The surface covered here is mostly a stretch of strands and loops on a bacterial ABC transporter ATP-binding protein. It offers a small hydrophobic patch bordered by acidic side chains and serines, with the target's C-terminal helix off to one side. The binder is a nanobody that meets this surface with all three CDR loops and part of its framework.

Target sequence: MSSIVFENVSRVFQRNGEDLLTLDGISLDIHDKEFVAVVGPSGCGKTTCLRMAAGLEFPSSGAVSVAGKEVKRPGPERAVVFQQFALFPWKTVWENIDFGLRSKGLAQGERRDIIEKYLRLMNLTGCETAYPHQLSGGMQQRVAIARAYALNPGVLLMDEPFGALDAQTRVVMQEELVRLARLSPRTVMFITHAVEESVYLADRVVIMTSRPGRVKEIIDIKPVREAHHWDQYNKIEDVMDLESFVHLRTHIWKSLREEHAGREH

Starting nanobody: QVQLQESGGGLVQAGGSLRLSCAASGIISRAILMAWYRQTPGKQRERIAIIFRNGPTKYVDSVKGRFTISRDDAKNTMYLQMNSLIPEDTAVYYCNLQLRKNLEQEKFWGRGTQVTVSS

This is the structural model for those sequences.
């Protein structure tokens, strides 16, 4: 079954009598418990697609549905992790995660069990009473991801969640997210410009054209990951050395390079 | 370079119909966006109808149900069928076509055709 469906979605902005087409007939299904990464050039409409699934933007033509229902507003069945806004600064780590669980009416014991689980999975044990300003950027993003997973939403929408992190922290976060994704599968739409990140994390990678954005190609990663046993490695650099990984990365990189040159498809 | 030429405008009585044509010097099947605009004196151009590459159409509320945008790729022509015309439809009508070129969207405009609806 499809948890996120884009049906022939187009988006046009009008400003001062000028039209700018940003999305041109996007059709895409993201299946239940599938991790899909979306890559493409700057300005191709990746974030617009994510915002439509979130109910924060709407198509000019076509429709976006989540769990079989057309998206007409934001809703609790969809959790969003943004690069720039992660945490309530006046709440502790515990309180940031607990906030949404309290709103769902869960009992204190159940909330404690959930929060402790995701603190453990994200290596945040011992940080429960810290405020966001006391945390590194990487730790703040771990809390944001833990909060989103703890809510157990129908879908997770992630917009370049590691984009502001330094290279070493980013690698650690990627390794932690892939482990979390395997231990606790969710329906995920993940926006990134980083090809390695998309191949490492996703079940499928969607390549978008330059603006106006179209679906150029969809690449199945999961069968390759399973056939070549990528999950047997603990470190991303060991996976990235595998010929099967390098082949997919190079293919995607070349496809994106064509879009940087402005070629039509 | 694409050149656009509107035709079919003129004077019509309220309640009447007109069909505007927009002939293109290039292949319209490559257009990423095609639209009709209109302009009354003292106002900015208003987009009234749009046809997306894959066929869907969209209209401004004031013309919805009365106007129909269409395209004939074999003739490199876009049309605007205008039914149940009212005096408020009086304007200069422009066709617009956009192509993707490199990292930009090139826009082409016709010269416009006058539509006048008398009461």
């Amino acid at each position: 079954m499809s948890s996120i469906v884009f049906e022939n979605v187009s988006r046009v902005f009008q400003r001062n009598g000028e039209d700018l087409l940003t999305l041109d007939g996007i059709s895409l299904d993201i299946h239940d418990k599938e991790f899909v990464a979306v890559v493409g050039p700057s300005g191709c409409g990746k974030t617009t697609c994510l915002r439509m699934a979130a109910g924060l933007e709407f198509p000019s033509s076509g429709a976006v549905s989540v769990a079989g229902k057309e998206v007409k507003r934001p809703g609790p069945e969809r959790a969003v992790v943004f690069q720039q806004f992660a945490l309530f600064p006046w709440k502790t780590v515990w309180e940031n995660i607990d906030f949404g669980l309290r709103s769902k009416g869960l009992a204190q014991g159940e909330r404690r069990d959930i929060i402790e689980k995701y603190l453990r999975l994200m290596n945040l044990t011992g940080c429960e009473t810290a405020y966001p300003h006391q945390l590194s950027g990487g730790m703040q993003q771990r809390v944001a991801i833990a909060r989103a997973y703890a809510l157990n939403p129908g879908v997770l929408l992630m917009d370049e969640p590691f984009g502001a992190l330094d290279a070493q922290t980013r690698v650690v976060m990627q390794e932690e997210l892939v482990r979390l994704a395997r231990l606790s599968p969710r329906t995920v739409m993940f926006i990134t410009h980083a090809v390695e990140e998309s191949v490492y994390l996703a079940d499928r990678v969607v390549i978008m054209t330059s603006r106006p954005g179209r679906v150029k190609e969809i690449i199945d990663i999961k069968p390759v990951r399973e056939a070549h046993h990528w999950d047997q490695y603990n470190k991303i650099e060991d996976v990235m050395d595998l010929e099967s990984f390098v082949h997919l990365r190079t293919h995607i990189w070349k496809s994106l390079r064509e879009e940087h040159a402005g070629r039509e498809h | 370079q694409v050149q656009l030429q509107e035709s079919g405008g003129g004077l019509v009585q309220a309640g009447g119909s007109l069909r505007l044509s927009c002939a293109a010097s290039g292949i319209i099947s490559r257009a990423i966006l095609m639209a009709w605009y209109r302009q009354t004196p003292g106002k900015q151009r208003e987009r009234i109808a749009i046809i997306f590459r894959n066929g869907p159409t969209k209209y401004v509320d004031s013309v919805k149900g009365r106007f129909t945008i269409s395209r004939d790729d074999a003739k490199n022509t876009m049309y605007l069928q205008m039914n149940s015309l009212i005096p408020e439809d009086t304007a200069v009508y422009y066709c617009n076509l956009q192509l993707r070129k490199n990292l930009e969207q090139e826009k082409f405009w016709g010269r416009g055709t006058q539509v006048t609806v008398s009461s």

All structures and binding outcomes described here come from computation, not measurement. Numbering is sequential along each chain, with no antibody scheme applied.

In the starting model, the nanobody's I32, F52 and Q105 gather around target L21. Its R47, R53 and K107 form salt bridges with target D19, D24 and E18, respectively, while R100 in CDR3 reaches toward the target's C-terminal end. Each step makes substitutions in the current lead, the best design so far.

## Step 1: F52->Y/P56->D/R100->K

The F52->Y/P56->D/R100->K variant's predicted affinity is far lower than that of the starting design. Beforehand, binder F52 rests on target S10, V12, L21 and S61, binder P56 grazes the surface, and binder R100 makes polar contacts that include a salt bridge to target E259. The variant cannot be placed reliably, so there are no new contacts to explain the loss. The starting design remains the current lead.

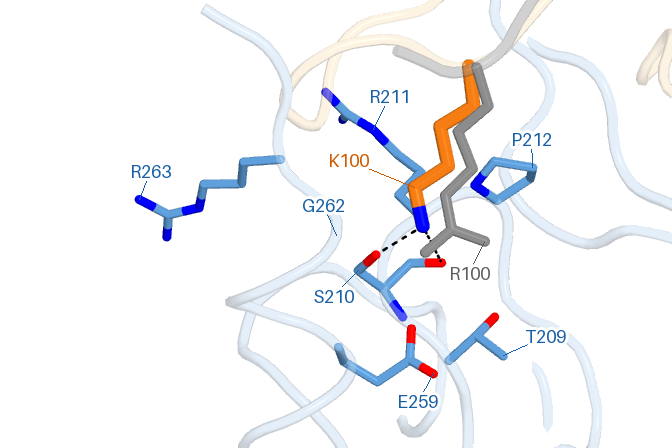
R100->K near target S210, P212, E259 and R263, with the old side chain gray, the new one orange and target residues blue. Here and below, any dashes link polar atoms that lie close in one sampled model; the text follows the consensus of the predictions, so the two can differ.

## Step 2: P56->G/L99->R/N102->D

Once P56->G/L99->R/N102->D is in the sequence, affinity is predicted to be higher. Binder position 56 still brushes target S61, though no longer N8. Position 99 has no consistent contact before or after, and position 102 stays in light contact with target G262. Elsewhere, binder L33 now settles against target L21.

Glycine may let CDR2 relax, and the added hydrophobic contact may help, but the substituted residues' own contacts explain little. All three substitutions are carried forward.

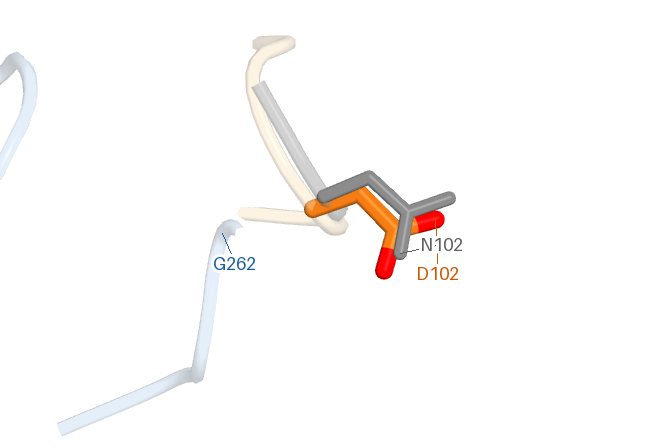
N102->D beside target G262.

## Step 3: I32->N/L33->F/K107->S

Introducing I32->N/L33->F/K107->S is expected to lower binding sharply. In the current lead, binder I32 and L33 lie against target L21, and binder K107 pairs with target E18. No dependable model of the new complex emerges. Plausibly, polar asparagine and bulky phenylalanine fit poorly around a leucine, while serine cannot replace the lysine's charge. The set is dropped.

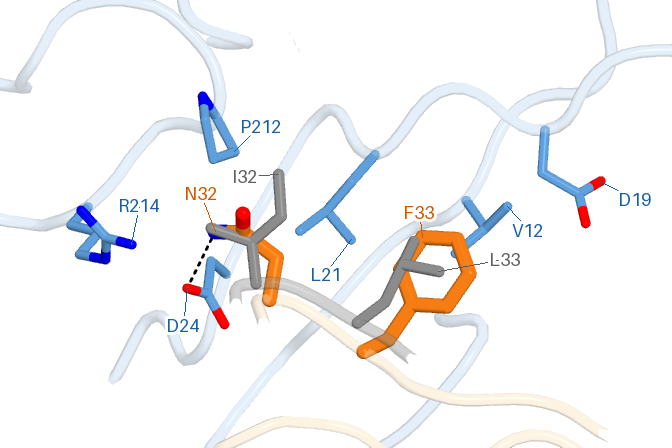
I32->N/L33->F near target V12, D19, L21 and P212.

## Step 4: K58->N/R100->L/L103->G

Compared with the current lead, the K58->N/R100->L/L103->G variant has higher computed affinity. Binder N58 keeps the lysine's contact with target S60 and adds a hydrogen bond to its backbone. Binder L100 gives up the arginine's salt bridge to target E259 and hydrogen bonds to S210, R263 and H265, and leans on target P212, which binder I32 releases. Binder G103 only skims target G262 and R263, where the leucine pressed on G262.

Exposed polar contacts compete with water, so trading them for leucine against proline may be favorable, although no single substitution can take the credit. This variant becomes the current lead.

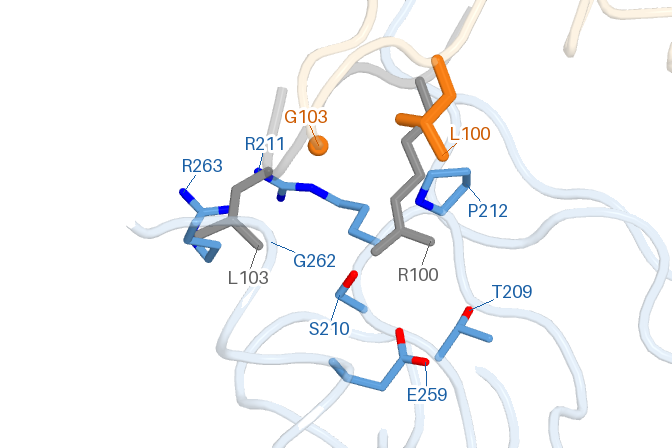
R100->L/L103->G near target S210, P212, E259, G262 and R263.

## Step 5: N54->T/T57->Q/Q105->M

With N54->T/T57->Q/Q105->M in place, modelled affinity is much lower. Binder Q105 lies along target L20 and L21 and hydrogen-bonds to the L21 backbone, whereas methionine moves over to target P212. Binder T54 touches target N8 without the asparagine's hydrogen bond, and position 57 remains peripheral.

Binder R53 gains a bond to the backbone of target D24, but binder N58 and K107 lose packing. The two lost amides are a likely source of the decline, and the current lead stays.

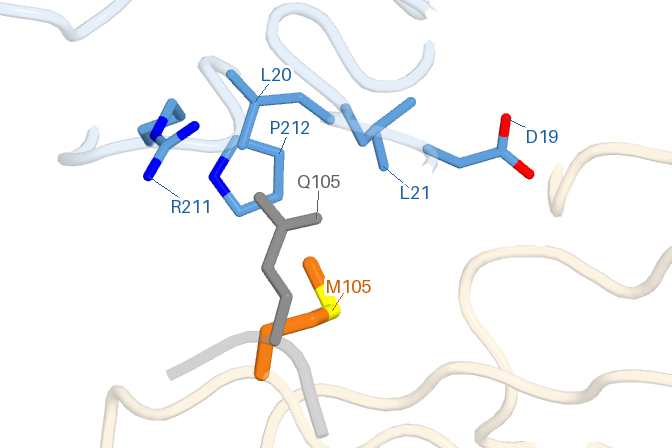
Q105->M near target L20, L21 and P212.

## Step 6: I32->L/G56->A/Q105->F

Introducing I32->L/G56->A/Q105->F greatly weakens predicted binding. Binder I32 and Q105 both contact target L21 in the current lead, and binder G56 sits lightly by target S61. The variant's position on the target is uncertain. A phenylalanine side chain cannot make glutamine's hydrogen bond to the target backbone, which echoes step 5, but the other changes may also matter. None is kept.

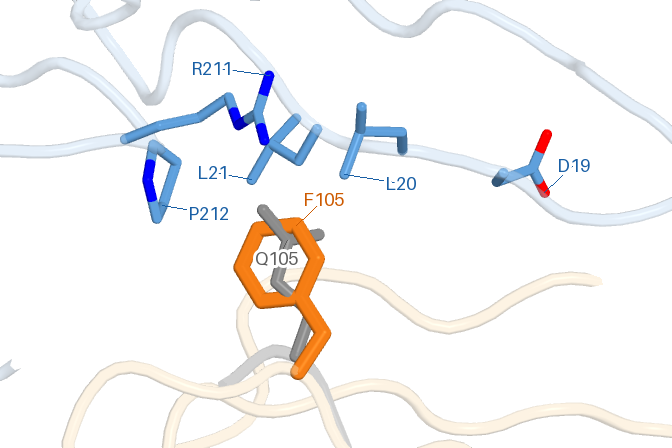
Q105->F near target L20, L21 and P212, with the variant laid onto the earlier design's pose.

## Step 7: A35->Q/T57->V/G103->S

The A35->Q/T57->V/G103->S variant is predicted to bind less tightly than the current lead. Two marginal contacts actually become closer: binder Q35 meets target D19, and binder S103 meets target R263. Binder V57, like the threonine, hardly reaches target S60 and S61.

Meanwhile, binder L33 slides from target L21 to V12. Leaving L21 may cost more than the new contacts return, though the contacts do not settle this. The variant is set aside.

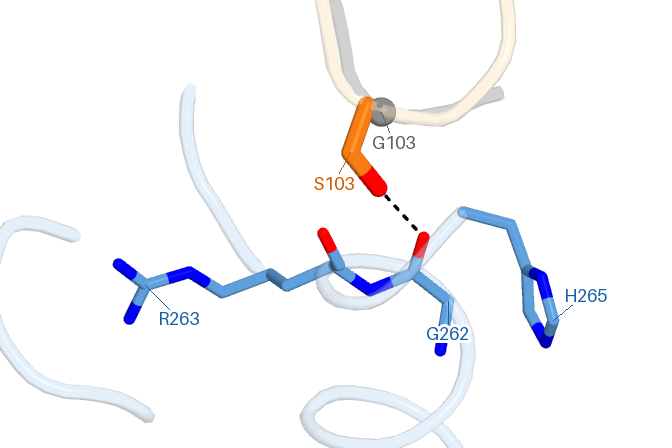
G103->S near target G262, R263 and H265.

## Step 8: I50->T/D102->T/G103->N

Once the nanobody carries I50->T/D102->T/G103->N, its expected affinity is far lower. In the current lead, binder I50 covers target V12, while binder D102 and G103 graze the C-terminal helix. The modelling finds no trustworthy arrangement for the variant. A smaller, more polar threonine would presumably cover V12 less well, and replacing glycine could restrict CDR3. The current lead is unchanged.

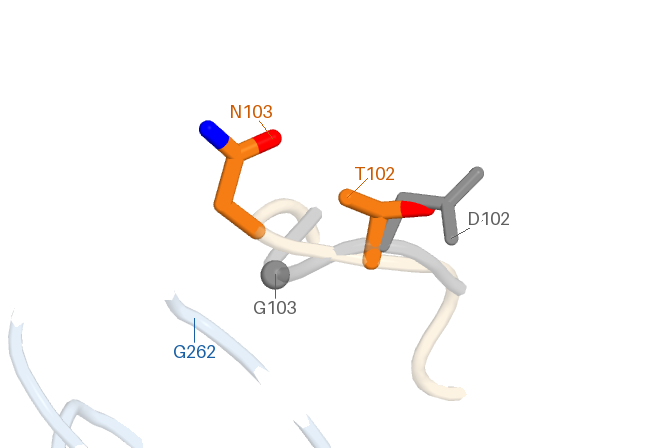
D102->T/G103->N beside target G262.

## Step 9: F52->L/N54->P/T57->R

Introducing F52->L/N54->P/T57->R causes a large fall in computed binding. The ring of binder F52 spans target S10, V12, L21, S60 and S61, but leucine reaches only V12. Binder P54 loses the hydrogen bond to target N8, binder R57 finds no lasting partner, and binder L33 comes off target L21. The smaller side chain at 52 probably leaves the hydrophobic patch underfilled, and proline may distort CDR2. These substitutions are discarded.

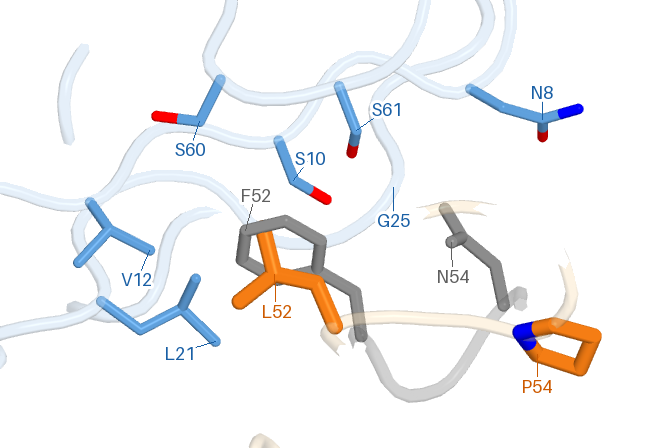
F52->L/N54->P near target N8, S10, V12, L21 and S61.

## Step 10: I32->V/R53->K/N58->D

Predicted affinity for the I32->V/R53->K/N58->D variant is far below that of the current lead. Binder V32 still contacts target L21, but binder K53 fails to keep the arginine's salt bridge to target D24. Binder D58 loses the hydrogen bond to the target S60 backbone and nearly loses touch with that residue.

Conservative substitutions can still alter the relevant chemistry: lysine lacks arginine's reach and forked tip, and aspartate lacks asparagine's hydrogen-bond donor. Either could contribute here, and the set is not retained.

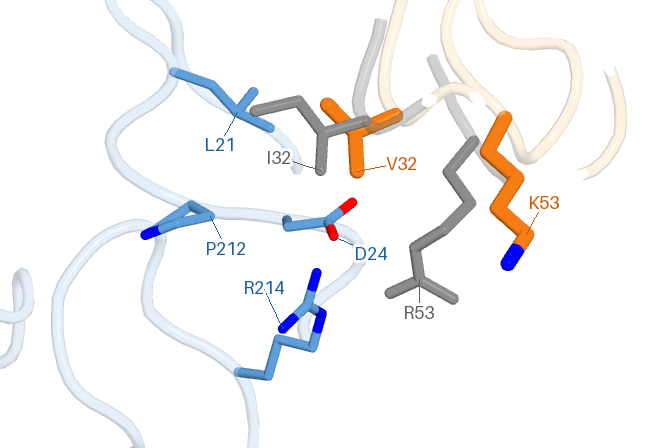
I32->V/R53->K near target L21, D24, P212 and R214.

## Step 11: I32->F/L33->I/K107->R

With I32->F/L33->I/K107->R in the sequence, affinity is expected to drop steeply. As in step 3, the changes affect the binder's CDR1 pair on target L21 and its salt bridge to target E18, and the new complex is too uncertain to read. This time hydrophobicity and charge are preserved, suggesting that size or shape matters at one or more of these positions. The current lead stands.

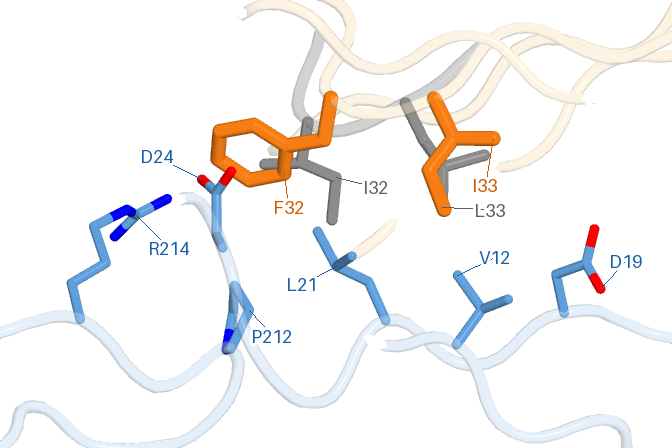
I32->F/L33->I near target V12, D19, L21 and P212.

## Step 12: F52->Y/N54->K/D102->N

Introducing F52->Y/N54->K/D102->N is predicted to reduce binding substantially. Binder Y52 keeps most of the phenylalanine's contacts, missing only target S60. Binder K54 loses the hydrogen bond to target N8, and position 102 shifts its faint contact from target G262 to E264 and H265.

Other losses follow: binder I50 leaves target V12, binder N58 loosens from target S60, and binder Q98 loses its bond to the target D19 backbone. The extra hydroxyl or the long lysine may nudge the interface out of register. Nothing is carried forward.

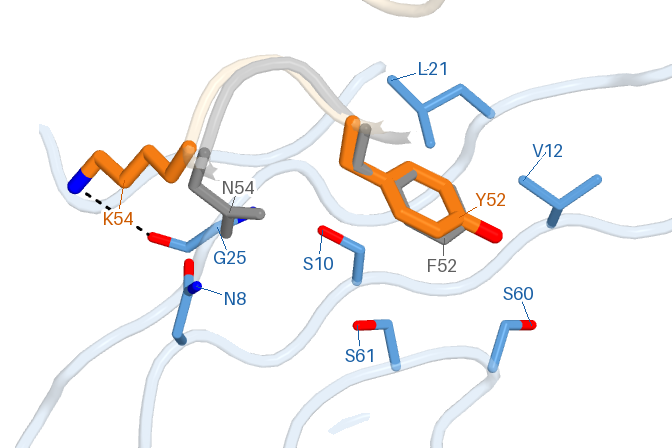
F52->Y/N54->K near target N8, S10, V12, L21 and S61.

## Step 13: F52->T/N58->V/K107->N

The F52->T/N58->V/K107->N variant has much weaker modelled affinity than the current lead. Binder T52 keeps target L21 and hydrogen-bonds to target D24, but abandons the rest of the ring's footprint. Binder V58 touches target S60 without the backbone bond, and binder N107 replaces the salt bridge to target E18 with a hydrogen bond.

Binder I32 and L33 also leave target L21, and binder I50 moves from target V12 to D19. The new contacts apparently cannot make up for uncovering the hydrophobic patch, and the variant is dropped.

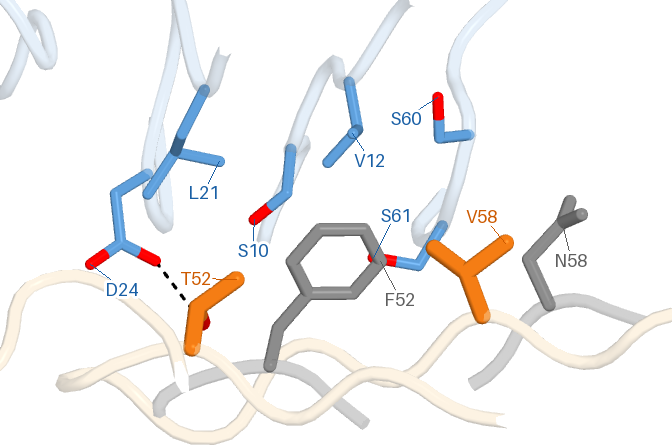
F52->T/N58->V near target V12, L21, D24 and S60.

## Step 14: A35->V/F52->G/G56->D

Once A35->V/F52->G/G56->D is present, computed affinity is far lower. Binder A35 and G56 make only glancing contacts in the current lead, with target D19 and S61 respectively, whereas binder F52 is central. No credible binding geometry is found for the variant. Removing the ring is the obvious suspect, though larger residues at the two small positions could add strain. The current lead is retained.

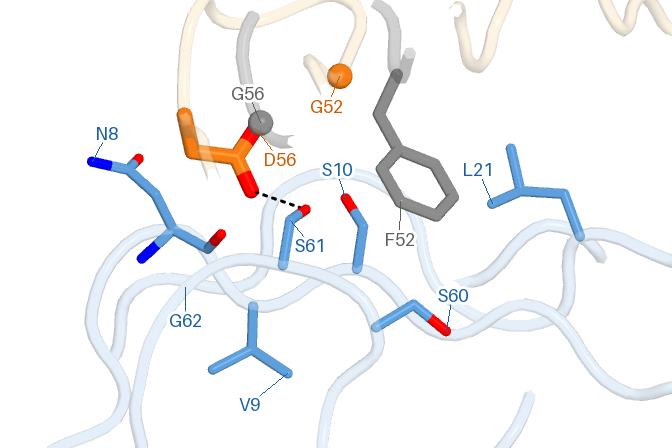
F52->G/G56->D near target N8, S10, L21, S60 and S61.

## Step 15: F52->T/R53->Y/Q105->W

Introducing F52->T/R53->Y/Q105->W is expected to weaken binding severely. The nanobody gives up its ring over target V12 and L21, its positive charge beside target D24, and its amide at the target L21 backbone. The new aromatic residues may be poor replacements for those polar partners, but without a reliable structure the cause stays open. The set is not adopted.

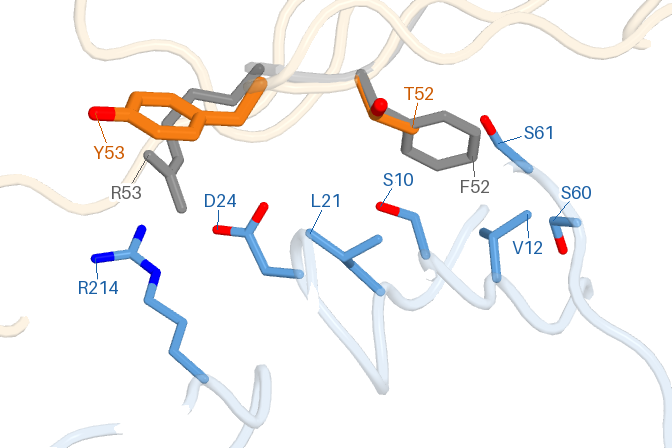
F52->T/R53->Y near target V12, L21, D24 and R214, with the variant laid onto the earlier design's pose.

## Step 16: L33->R/F52->Y/G56->R

Against the current lead, the L33->R/F52->Y/G56->R variant's predicted affinity is far lower. The nanobody now docks differently: its R33 contacts target G126 instead of L21, and its Y52 lies on target E128 and T129, hydrogen-bonding to E128. Binder R56 has no stable contact, where glycine brushed target S61. Long, charged arginines may be hard to accommodate at the original site. The current lead stays.

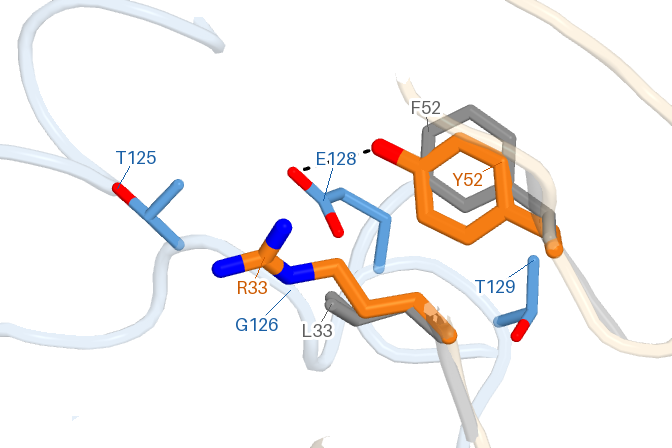
L33->R/F52->Y near target T125, G126, E128 and T129, with the old binder laid onto the new pose.

## The resulting design

The best design overall comes from step 4 and carries P56->G/K58->N/L99->R/R100->L/N102->D/L103->G. It is predicted to bind far better than the starting nanobody, with moderate confidence in the modelled interface.

Final nanobody: QVQLQESGGGLVQAGGSLRLSCAASGIISRAILMAWYRQTPGKQRERIAIIFRNGGTNYVDSVKGRFTISRDDAKNTMYLQMNSLIPEDTAVYYCNLQRLKDGEQEKFWGRGTQVTVSS

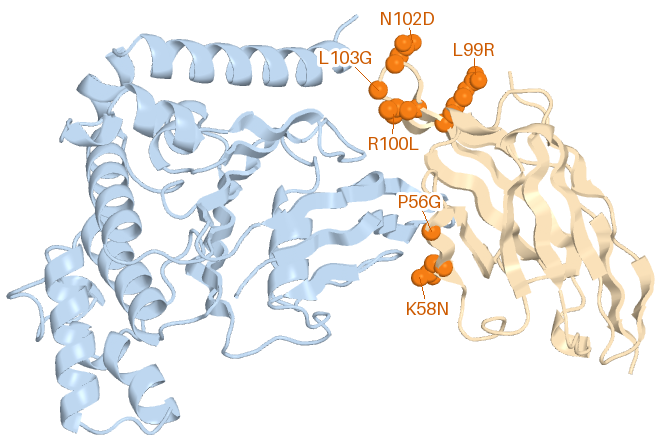
The whole final complex, with the target pale blue, the binder pale orange and side chains that differ from the start shown as orange spheres.

## What this target wants

Every step changes three residues, so preferences at single positions are inferences. Above all, the predictions favor a close hydrophobic fit over target V12 and L21: phenylalanine at binder position 52, supported by the aliphatic I32, L33 and I50.

Around that center, they favor positive charges facing the acidic border, with binder R47, R53 and K107 meeting target D19, D24 and E18, and binder Y37 adding a hydrogen bond to D19. Amides supply the other anchors. Binder N54 bonds to target N8, while binder N58, Q98 and Q105 bond to the target backbone at S60, D19 and L21. At the edges, the favored design has leucine at 100 against target P212 and glycines at 56 and 103.

The predictions argue against shrinking F52 or adding a hydroxyl to it, reshaping the CDR1 pair, and replacing the anchoring amides or the partners of target D24 and E18, even with similar residues. They also give no reason to pursue extra contacts at the rim if the binder's hold on target L21 loosens in exchange.